The binder, a nanobody, covers a surface of a DUF1488 domain-containing protein from the Rhizobium/Agrobacterium group, where helices and an adjoining loop present hydrophobic and charged side chains. All structures and binding outcomes here are computational predictions, not measurements.

Target sequence: MTVSFPNAARSYDETKQRIRFLGHDGMFEVKFFLNIEALGLDRPVRDLSEADYLKAFDAMRAKILKVAERLYKSRGGNAVNLESSDF

Starting binder: QVQLVESGGGLVQPRGSLRLSCAASGFTSSIVLMSWYRQAPGKEREMVSTIWIDDGDTNYSDSVKGRFTISRDNAKNTVYLHMNSLKPEDTAVYYCNAMALGSSPWGQGTQVTVSS

A model of the two together, with the target as the first chain:
């Protein structure tokens, strides 16, 4: 099964400390969640903002989506979590 | 899988200048931004300056604005901190940090001492 990412929308979930984005396997929607720790570990003297995490996501979008596609292919399902160890 | 090595620290007189270097190696294409932090004795580590790799956007703490400049050499995976008009309160160990996919490594630090 293959997933594509025609919709570039993404959102930050502060409560769960992750970025949500969506893919499609044909007509089926697949949810993807990227733990923000995978964009970098905590800064000791500075909190990154929602805008900074989304900027980081956008800068690395192609690499993130390639990993997301790989994980969907191996795991399946309608929700896929991406963690630091997946990179 | 990204390694950082700082260099360029030393002893300098007030109002003097130094250039710090942070050379990145390994999977450098995964780096989103690079930063300089510093830690004086008895104080917490604090951000000094940040540069975003993709667009070159920079940020500075208020304590160094107008005196320090962060820059990047496109070809060498190296970030510099140009420090001018140094003050005794700039005395600290300076650390390089990278925010990268899957990791956020730190360098070993380089000591900067501004004597009065």
């Amino acid at each position: 099964m293959t997933v594509s990412f025609p919709n570039a929308a993404r959102s930050y979930d502060e409560t769960k400390q992750r970025i949500r984005f969506l893919g499609h396997d044909g007509m089926f929607e697949v949810k993807f969640f990227l733990n923000i720790e995978a964009l970098g570990l905590d800064r000791p003297v500075r909190d990154l903002s929602e805008a900074d995490y989304l900027k980081a996501f956008d800068a690395m979008r192609a690499k993130i989506l390639k990993v997301a596609e790989r994980l969907y292919k191996s795991r399946g399902g309608n929700a896929v979590n991406l963690e630091s160890s997946d990179f | 899988q990204v390694q950082l090595v700082e260099s360029g620290g030393g002893l300098v007189q007030p109002r003097g200048s130094l250039r710090l270097s942070c050379a990145a190696s390994g999977f450098t294409s995964s780096i989103v931004l690079m930063s300089w932090y510093r830690q004086a004795p008895g104080k917490e580590r604090e951000m000094v300056s940040t540069i975003w790799i993709d667009d070159g956007d920079t940020n500075y703490s208020d304590s160094v604005k107008g005196r320090f400049t962060i820059s990047r050499d496109n070809a060498k995976n190296t970030v510099y901190l140009h420090m001018n008009s140094l003050k005794p309160e700039d005395t600290a160990v300076y650390y390089c940090n990278a925010m990268a996919l899957g990791s956020s490594p730190w360098g070993q630090g380089t000591q900067v001492t501004v004597s009065s």

Numbering is sequential along each chain rather than by an antibody scheme. Every edit is to the binder, and each candidate is built on and compared with the working design, the best so far.

## Candidate 1: position 102

If p.Gly102Glu is made, binding to the target is likely to be far poorer. In CDR3, Gly102 forms a backbone-to-backbone hydrogen bond with target Ala38. With glutamate, no reliable complex emerges, perhaps because this close approach leaves little room for a side chain.

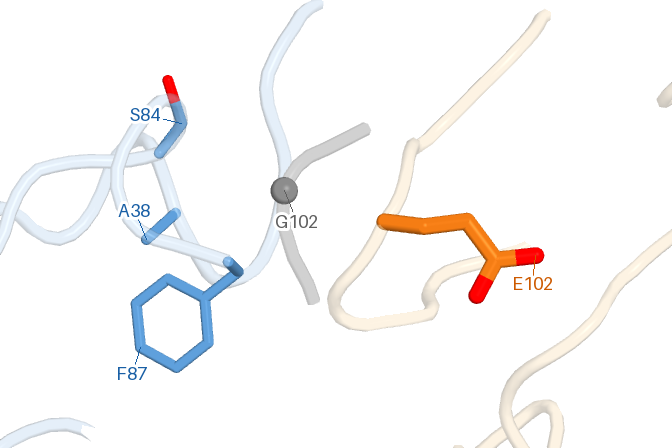
The p.Gly102Glu edit beside target Ala38, Ser84 and Phe87, with the old side chain gray, the new one orange and target residues blue. Only one of the repeated predictions is pictured each time, with dashes for its possible hydrogen bonds; a bond that most other predictions lack is treated as absent in the text.

## Candidate 2: positions 57, 101 and 104

With p.Asp57Trp, p.Leu101Ile and p.Ser104Asp, the binder is predicted to bind much less readily. Tryptophan cannot keep the salt bridge from CDR2 to target Lys55. The CDR3 edits alter Leu101, which lies against target Met60, Lys63, Ile64 and Phe87, and Ser104, which meets target Gly40 and Leu41. The pose is uncertain, and no single edit can be blamed.

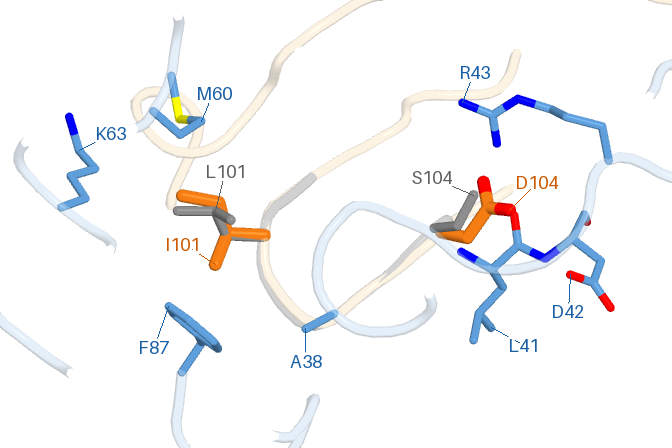
The p.Leu101Ile and p.Ser104Asp edits, overlaid on the earlier pose, near target Leu41, Asp42, Met60 and Phe87.

## Candidate 3: positions 33, 97 and 102

The p.Leu33Tyr, p.Asn97Tyr and p.Gly102Pro variant is thought to be far less able to bind. Binder Leu33 and Asn97 have no stable target contacts to lose. Proline restricts the backbone that meets target Ala38, though the bulky tyrosines could also disturb the loops. No dependable pose is available to settle the question.

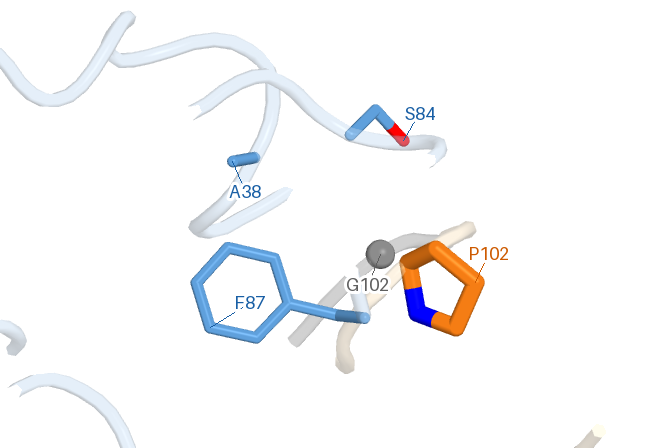
The p.Gly102Pro edit, overlaid on the earlier pose, near target Ala38, Ser84 and Phe87.

## Candidate 4: positions 29, 52 and 103

If p.Ser29Tyr, p.Trp52Gln and p.Ser103Tyr are made, binding is likely to be much poorer. Both binder serines only graze the target, whereas Trp52 in CDR2 rests against target Asp52, Lys55 and Ala56. Losing that broad aromatic face may explain why the binder finds no clear placement, but the tyrosines could contribute.

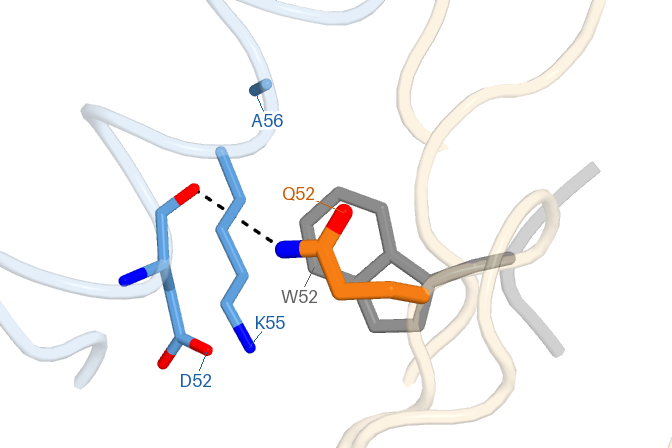
The p.Trp52Gln edit beside target Asp52, Lys55 and Ala56.

## Candidate 5: position 99

With p.Met99Arg, the binder is predicted to bind more readily. Met99 in CDR3 touches target Leu39 and Leu48. Arginine instead lies along target Gly40, Leu41 and Val45 and hydrogen-bonds to the backbone of Gly40 and Arg43. A long side chain with a hydrogen-donating tip appears to suit this loop's carbonyls.

Binder Thr50 and Asp54 gain contacts with target Val45 and Ala59, respectively, while Leu101 loses target Ile64 and Ser104 loosens from target Gly40. This becomes the working design.

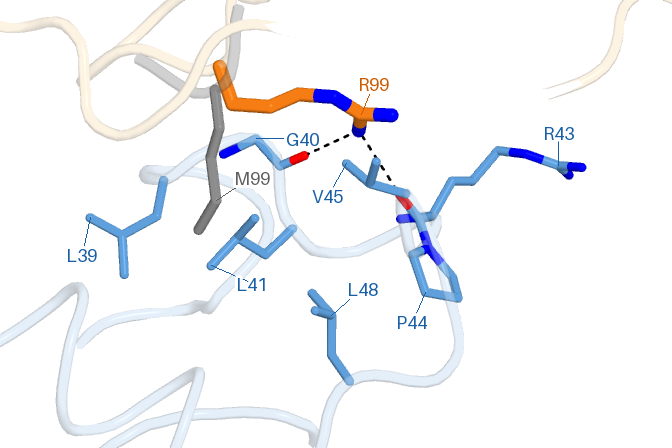
The p.Met99Arg edit among target Leu39, Gly40, Leu41, Arg43, Val45 and Leu48.

## Candidate 6: positions 29, 100 and 104

The p.Ser29Ile, p.Ala100Thr and p.Ser104Glu variant is expected to be far less able to bind. All three original residues touch the target lightly, Ala100 and Ser104 near target Gly40. Larger groups may crowd that loop, and glutamate could repel target Asp42, but the pose is too uncertain to tell.

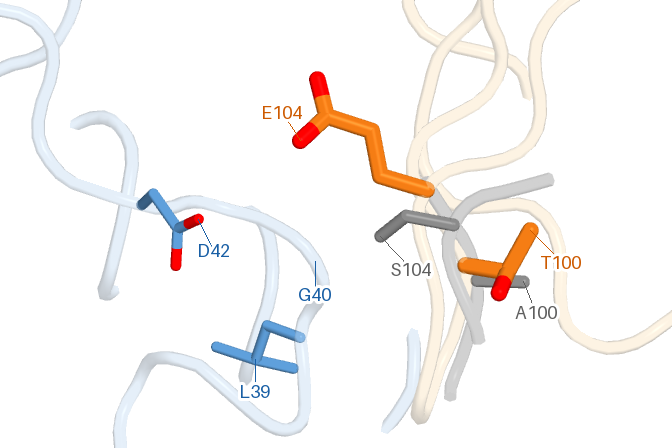
The p.Ala100Thr and p.Ser104Glu edits near target Leu39, Gly40 and Asp42.

## Candidate 7: positions 29, 30 and 32

If p.Ser29Asp, p.Ser30Asn and p.Val32Ile are made, binding is likely to be better. In CDR1, the serines' glancing contacts give way to hydrogen bonds with target Lys63, from Asn30 and the backbone of Asp29. Ile32 keeps valine's contacts with target Ala56 and Met60 and also reaches Leu39, plausibly filling this hydrophobic patch better.

Binder Met47 now meets target Asp47, while Ala100 forms a backbone hydrogen bond with target Gly40 and Ser104 settles against it. The Thr50 and Asp54 contacts lapse, as does the bond from Arg99 to target Arg43. The edits share the credit and all enter the working design.

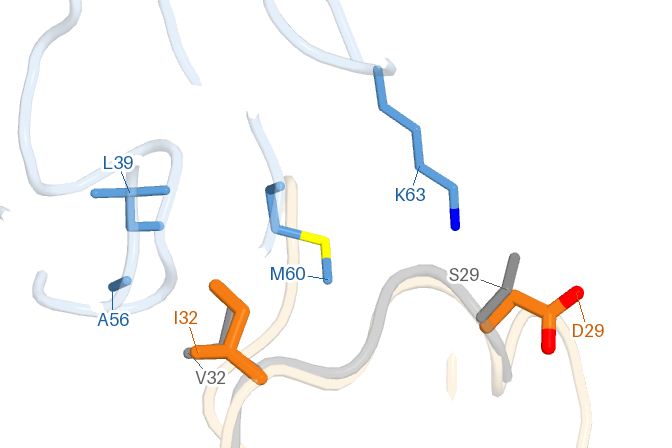
The p.Val32Ile and p.Ser29Asp edits near target Leu39, Ala56, Met60 and Lys63.

## Candidate 8: position 101

With p.Leu101Ile, the binder is predicted to bind less readily. Isoleucine touches target Met60, Lys63 and Phe87 just as leucine does, and target Asp47 even gains a hydrogen bond from binder Tyr37 and a salt bridge from Arg99. The contacts do not explain the decline; branching nearer the backbone may fit less well.

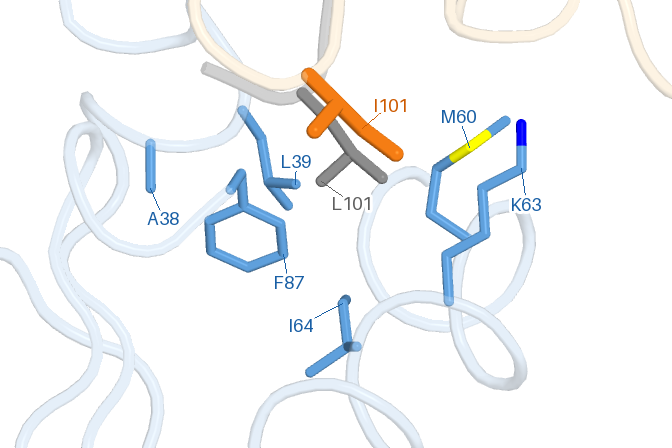
The p.Leu101Ile edit among target Met60, Lys63, Ile64 and Phe87.

## Candidate 9: position 55

The p.Asp55Thr variant is thought to be about as able to bind as the working design. A CDR2 salt bridge with target Lys55 dwindles to a faint contact. That bridge seems dispensable, perhaps because binder Asp57 pairs with the same lysine. The edit is not kept.

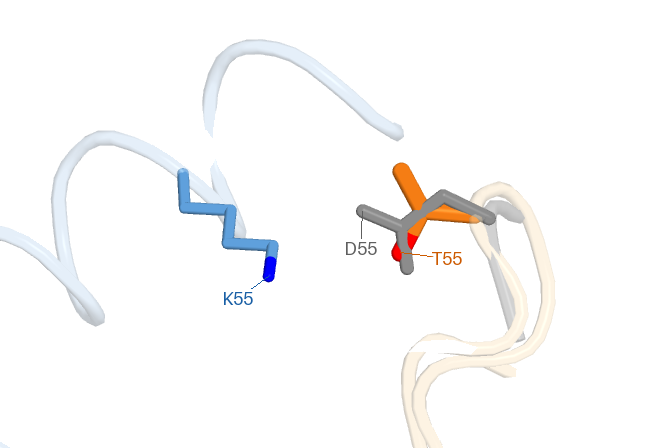
The p.Asp55Thr edit beside target Lys55.

## Candidate 10: position 102

If p.Gly102Val is made, binding is likely to be far poorer. Valine preserves the backbone bond to target Ala38 and adds contacts with target Ser84 and Phe87, so lost contacts are not the explanation. Together with the glutamate result, this suggests that CDR3 needs glycine's small size or backbone freedom here.

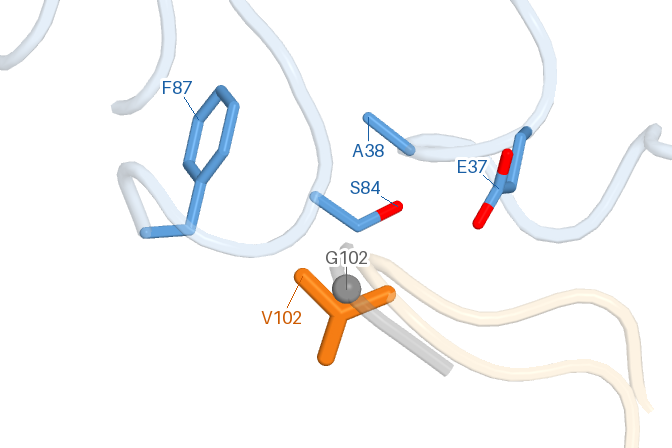
The p.Gly102Val edit near target Ala38, Ser84 and Phe87.

## Candidate 11: position 29

With p.Asp29Glu, the binder is predicted to bind much as before. The hydrogen bond to target Lys63 persists, and because it uses the binder's backbone, a longer acidic side chain probably matters little. Asp29 stays.

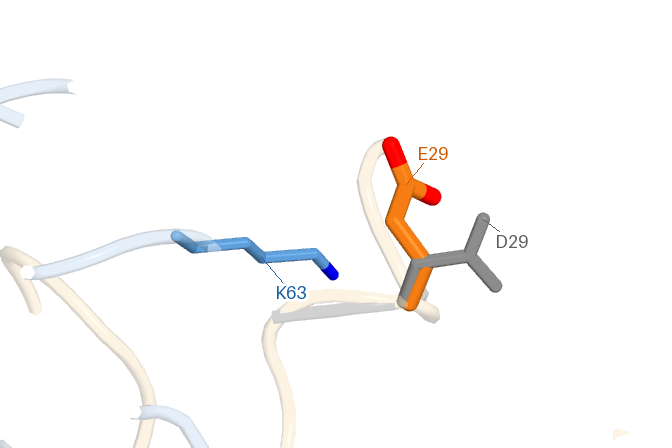
The p.Asp29Glu edit beside target Lys63.

## Candidate 12: position 101

The p.Leu101Ser variant is expected to be much less able to bind, and its position on the target is unresolved. Small, polar serine probably cannot replace leucine's packing against target Met60, Phe87 and the hydrocarbon stem of Lys63.

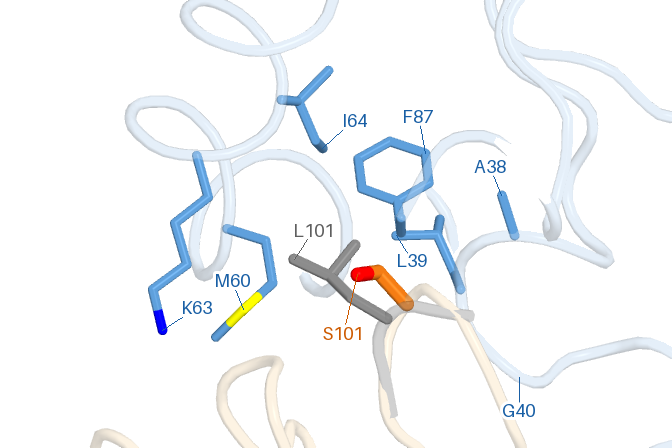
The p.Leu101Ser edit, overlaid on the earlier pose, among target Met60, Lys63 and Phe87.

## Candidate 13: positions 29, 32 and 103

If p.Asp29Ser, p.Ile32Leu and p.Ser103Gly are made, binding is likely to be far poorer. Ser29 keeps the backbone bond to target Lys63 and adds a further hydrogen bond to it. Leu32 meets the same target residues as isoleucine, and Gly103 remains peripheral. These contacts leave the loss unexplained; charge, side-chain shape or loop flexibility could be involved.

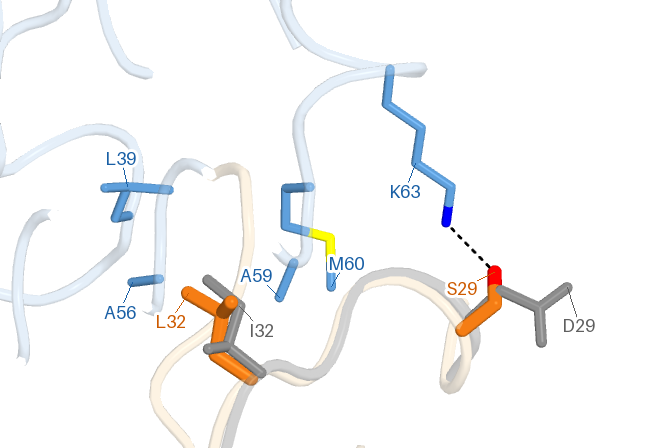
The p.Ile32Leu and p.Asp29Ser edits near target Leu39, Ala56, Met60 and Lys63.

## Candidate 14: positions 32, 100 and 102

With p.Ile32Phe, p.Ala100Leu and p.Gly102Tyr, the binder is predicted to bind far less readily. Phe32 additionally reaches target Leu41, and Tyr102 touches target Phe87 while still bonding to Ala38. Leu100, however, loses alanine's backbone bond to target Gly40. Added bulk may displace CDR3, consistent with the other Gly102 replacements, though no edit is isolated.

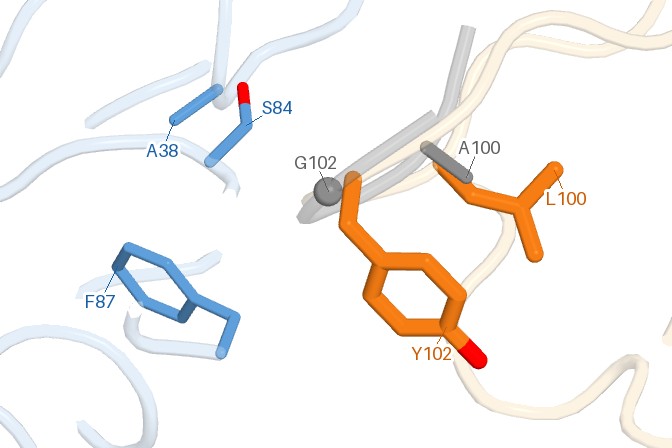
The p.Gly102Tyr and p.Ala100Leu edits, with target Ala38, Ser84 and Phe87.

## Candidate 15: positions 32, 54 and 55

The p.Ile32Val, p.Asp54Phe and p.Asp55Gly variant is thought to be less able to bind. Phe54 gains packing against target Ala59 and Met60, but Val32 no longer reaches target Leu39, and Gly55 gives up the salt bridge. Binder Arg99 regains its bond to target Arg43, while Ala100 and Ser104 lose their hold on target Gly40, and Met47 on target Asp47. Since the bridge seems expendable in candidate 9, the other losses may matter more.

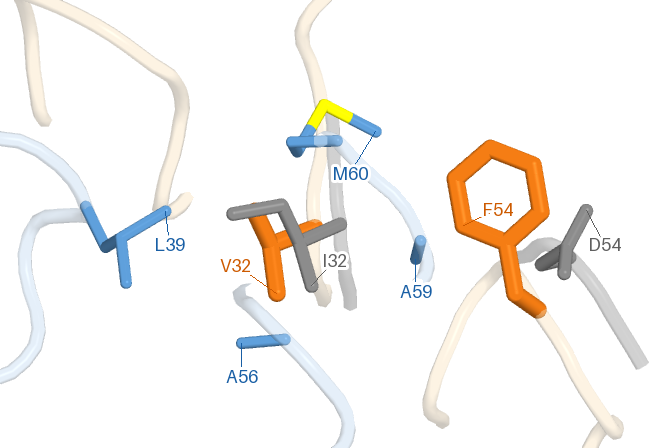
The p.Ile32Val and p.Asp54Phe edits near target Leu39, Ala56, Ala59 and Met60.

## Candidate 16: position 99

If p.Arg99Tyr is made, binding is likely to be much poorer. Tyrosine still lies against target Gly40 and Leu41 and reaches Leu48, but the hydrogen bond to the Gly40 backbone disappears. Binder Met47 also leaves target Asp47. As with methionine, packing alone seems a poor substitute for arginine's polar tip.

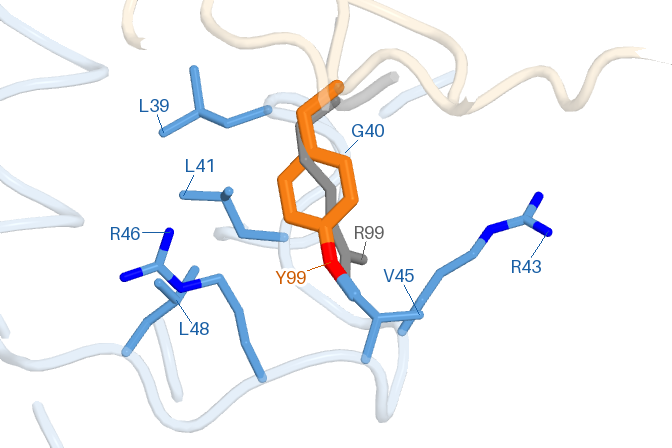
The p.Arg99Tyr edit among target Gly40, Leu41, Arg43 and Leu48.

## Candidate 17: position 104

With p.Ser104Thr, the binder is predicted to bind less readily. Threonine stays against target Gly40 but loses serine's hydrogen bond to target Asp42. Binder Arg99 also loses contact with target Leu41, and Ala100 its bond to target Gly40, suggesting that the extra methyl group shifts CDR3.

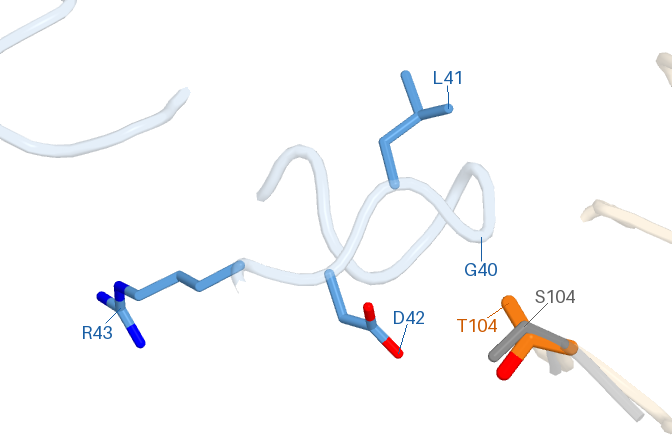
The p.Ser104Thr edit beside target Gly40, Leu41, Asp42 and Arg43.

## What the predictions favor

The best design overall is candidate 7, which carries p.Ser29Asp, p.Ser30Asn, p.Val32Ile and p.Met99Arg. It has a confidently modelled interface and is predicted to bind far better than the starting binder.

Final binder: QVQLVESGGGLVQPRGSLRLSCAASGFTDNIILMSWYRQAPGKEREMVSTIWIDDGDTNYSDSVKGRFTISRDNAKNTVYLHMNSLKPEDTAVYYCNARALGSSPWGQGTQVTVSS

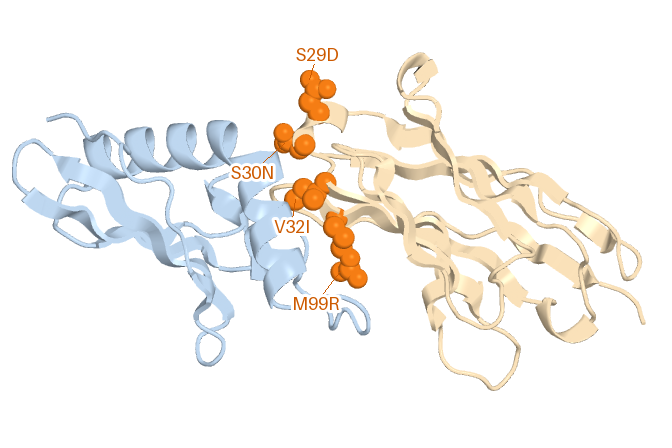
The whole final complex, with the target pale blue, the binder pale orange and side chains that differ from the start as orange spheres.

The predictions favor a CDR3 that follows the target's backbone closely: arginine at 99 to hydrogen-bond with target Gly40, glycine at 102 against target Ala38, and serine at 104 beside target Asp42. Leucine at 101 is preferred against target Met60, Lys63 and Phe87, and alanine at 100, though never varied alone, adds a backbone bond to target Gly40.

In CDR1, they favor the combination of an acidic residue at 29 and asparagine at 30 near target Lys63, with isoleucine at 32 against target Leu39, Ala56 and Met60. In CDR2, Trp52 and Asp57 meet target Lys55 and seem worth keeping, although both are changed only alongside other edits. Position 55 tolerates threonine.

The changes to avoid are a side chain at binder position 102, a small polar residue at 101, beta-branching at 101 or 104, and a swap of Arg99's hydrogen bonding for packing alone. On this surface, additional contacts do not by themselves improve predicted binding.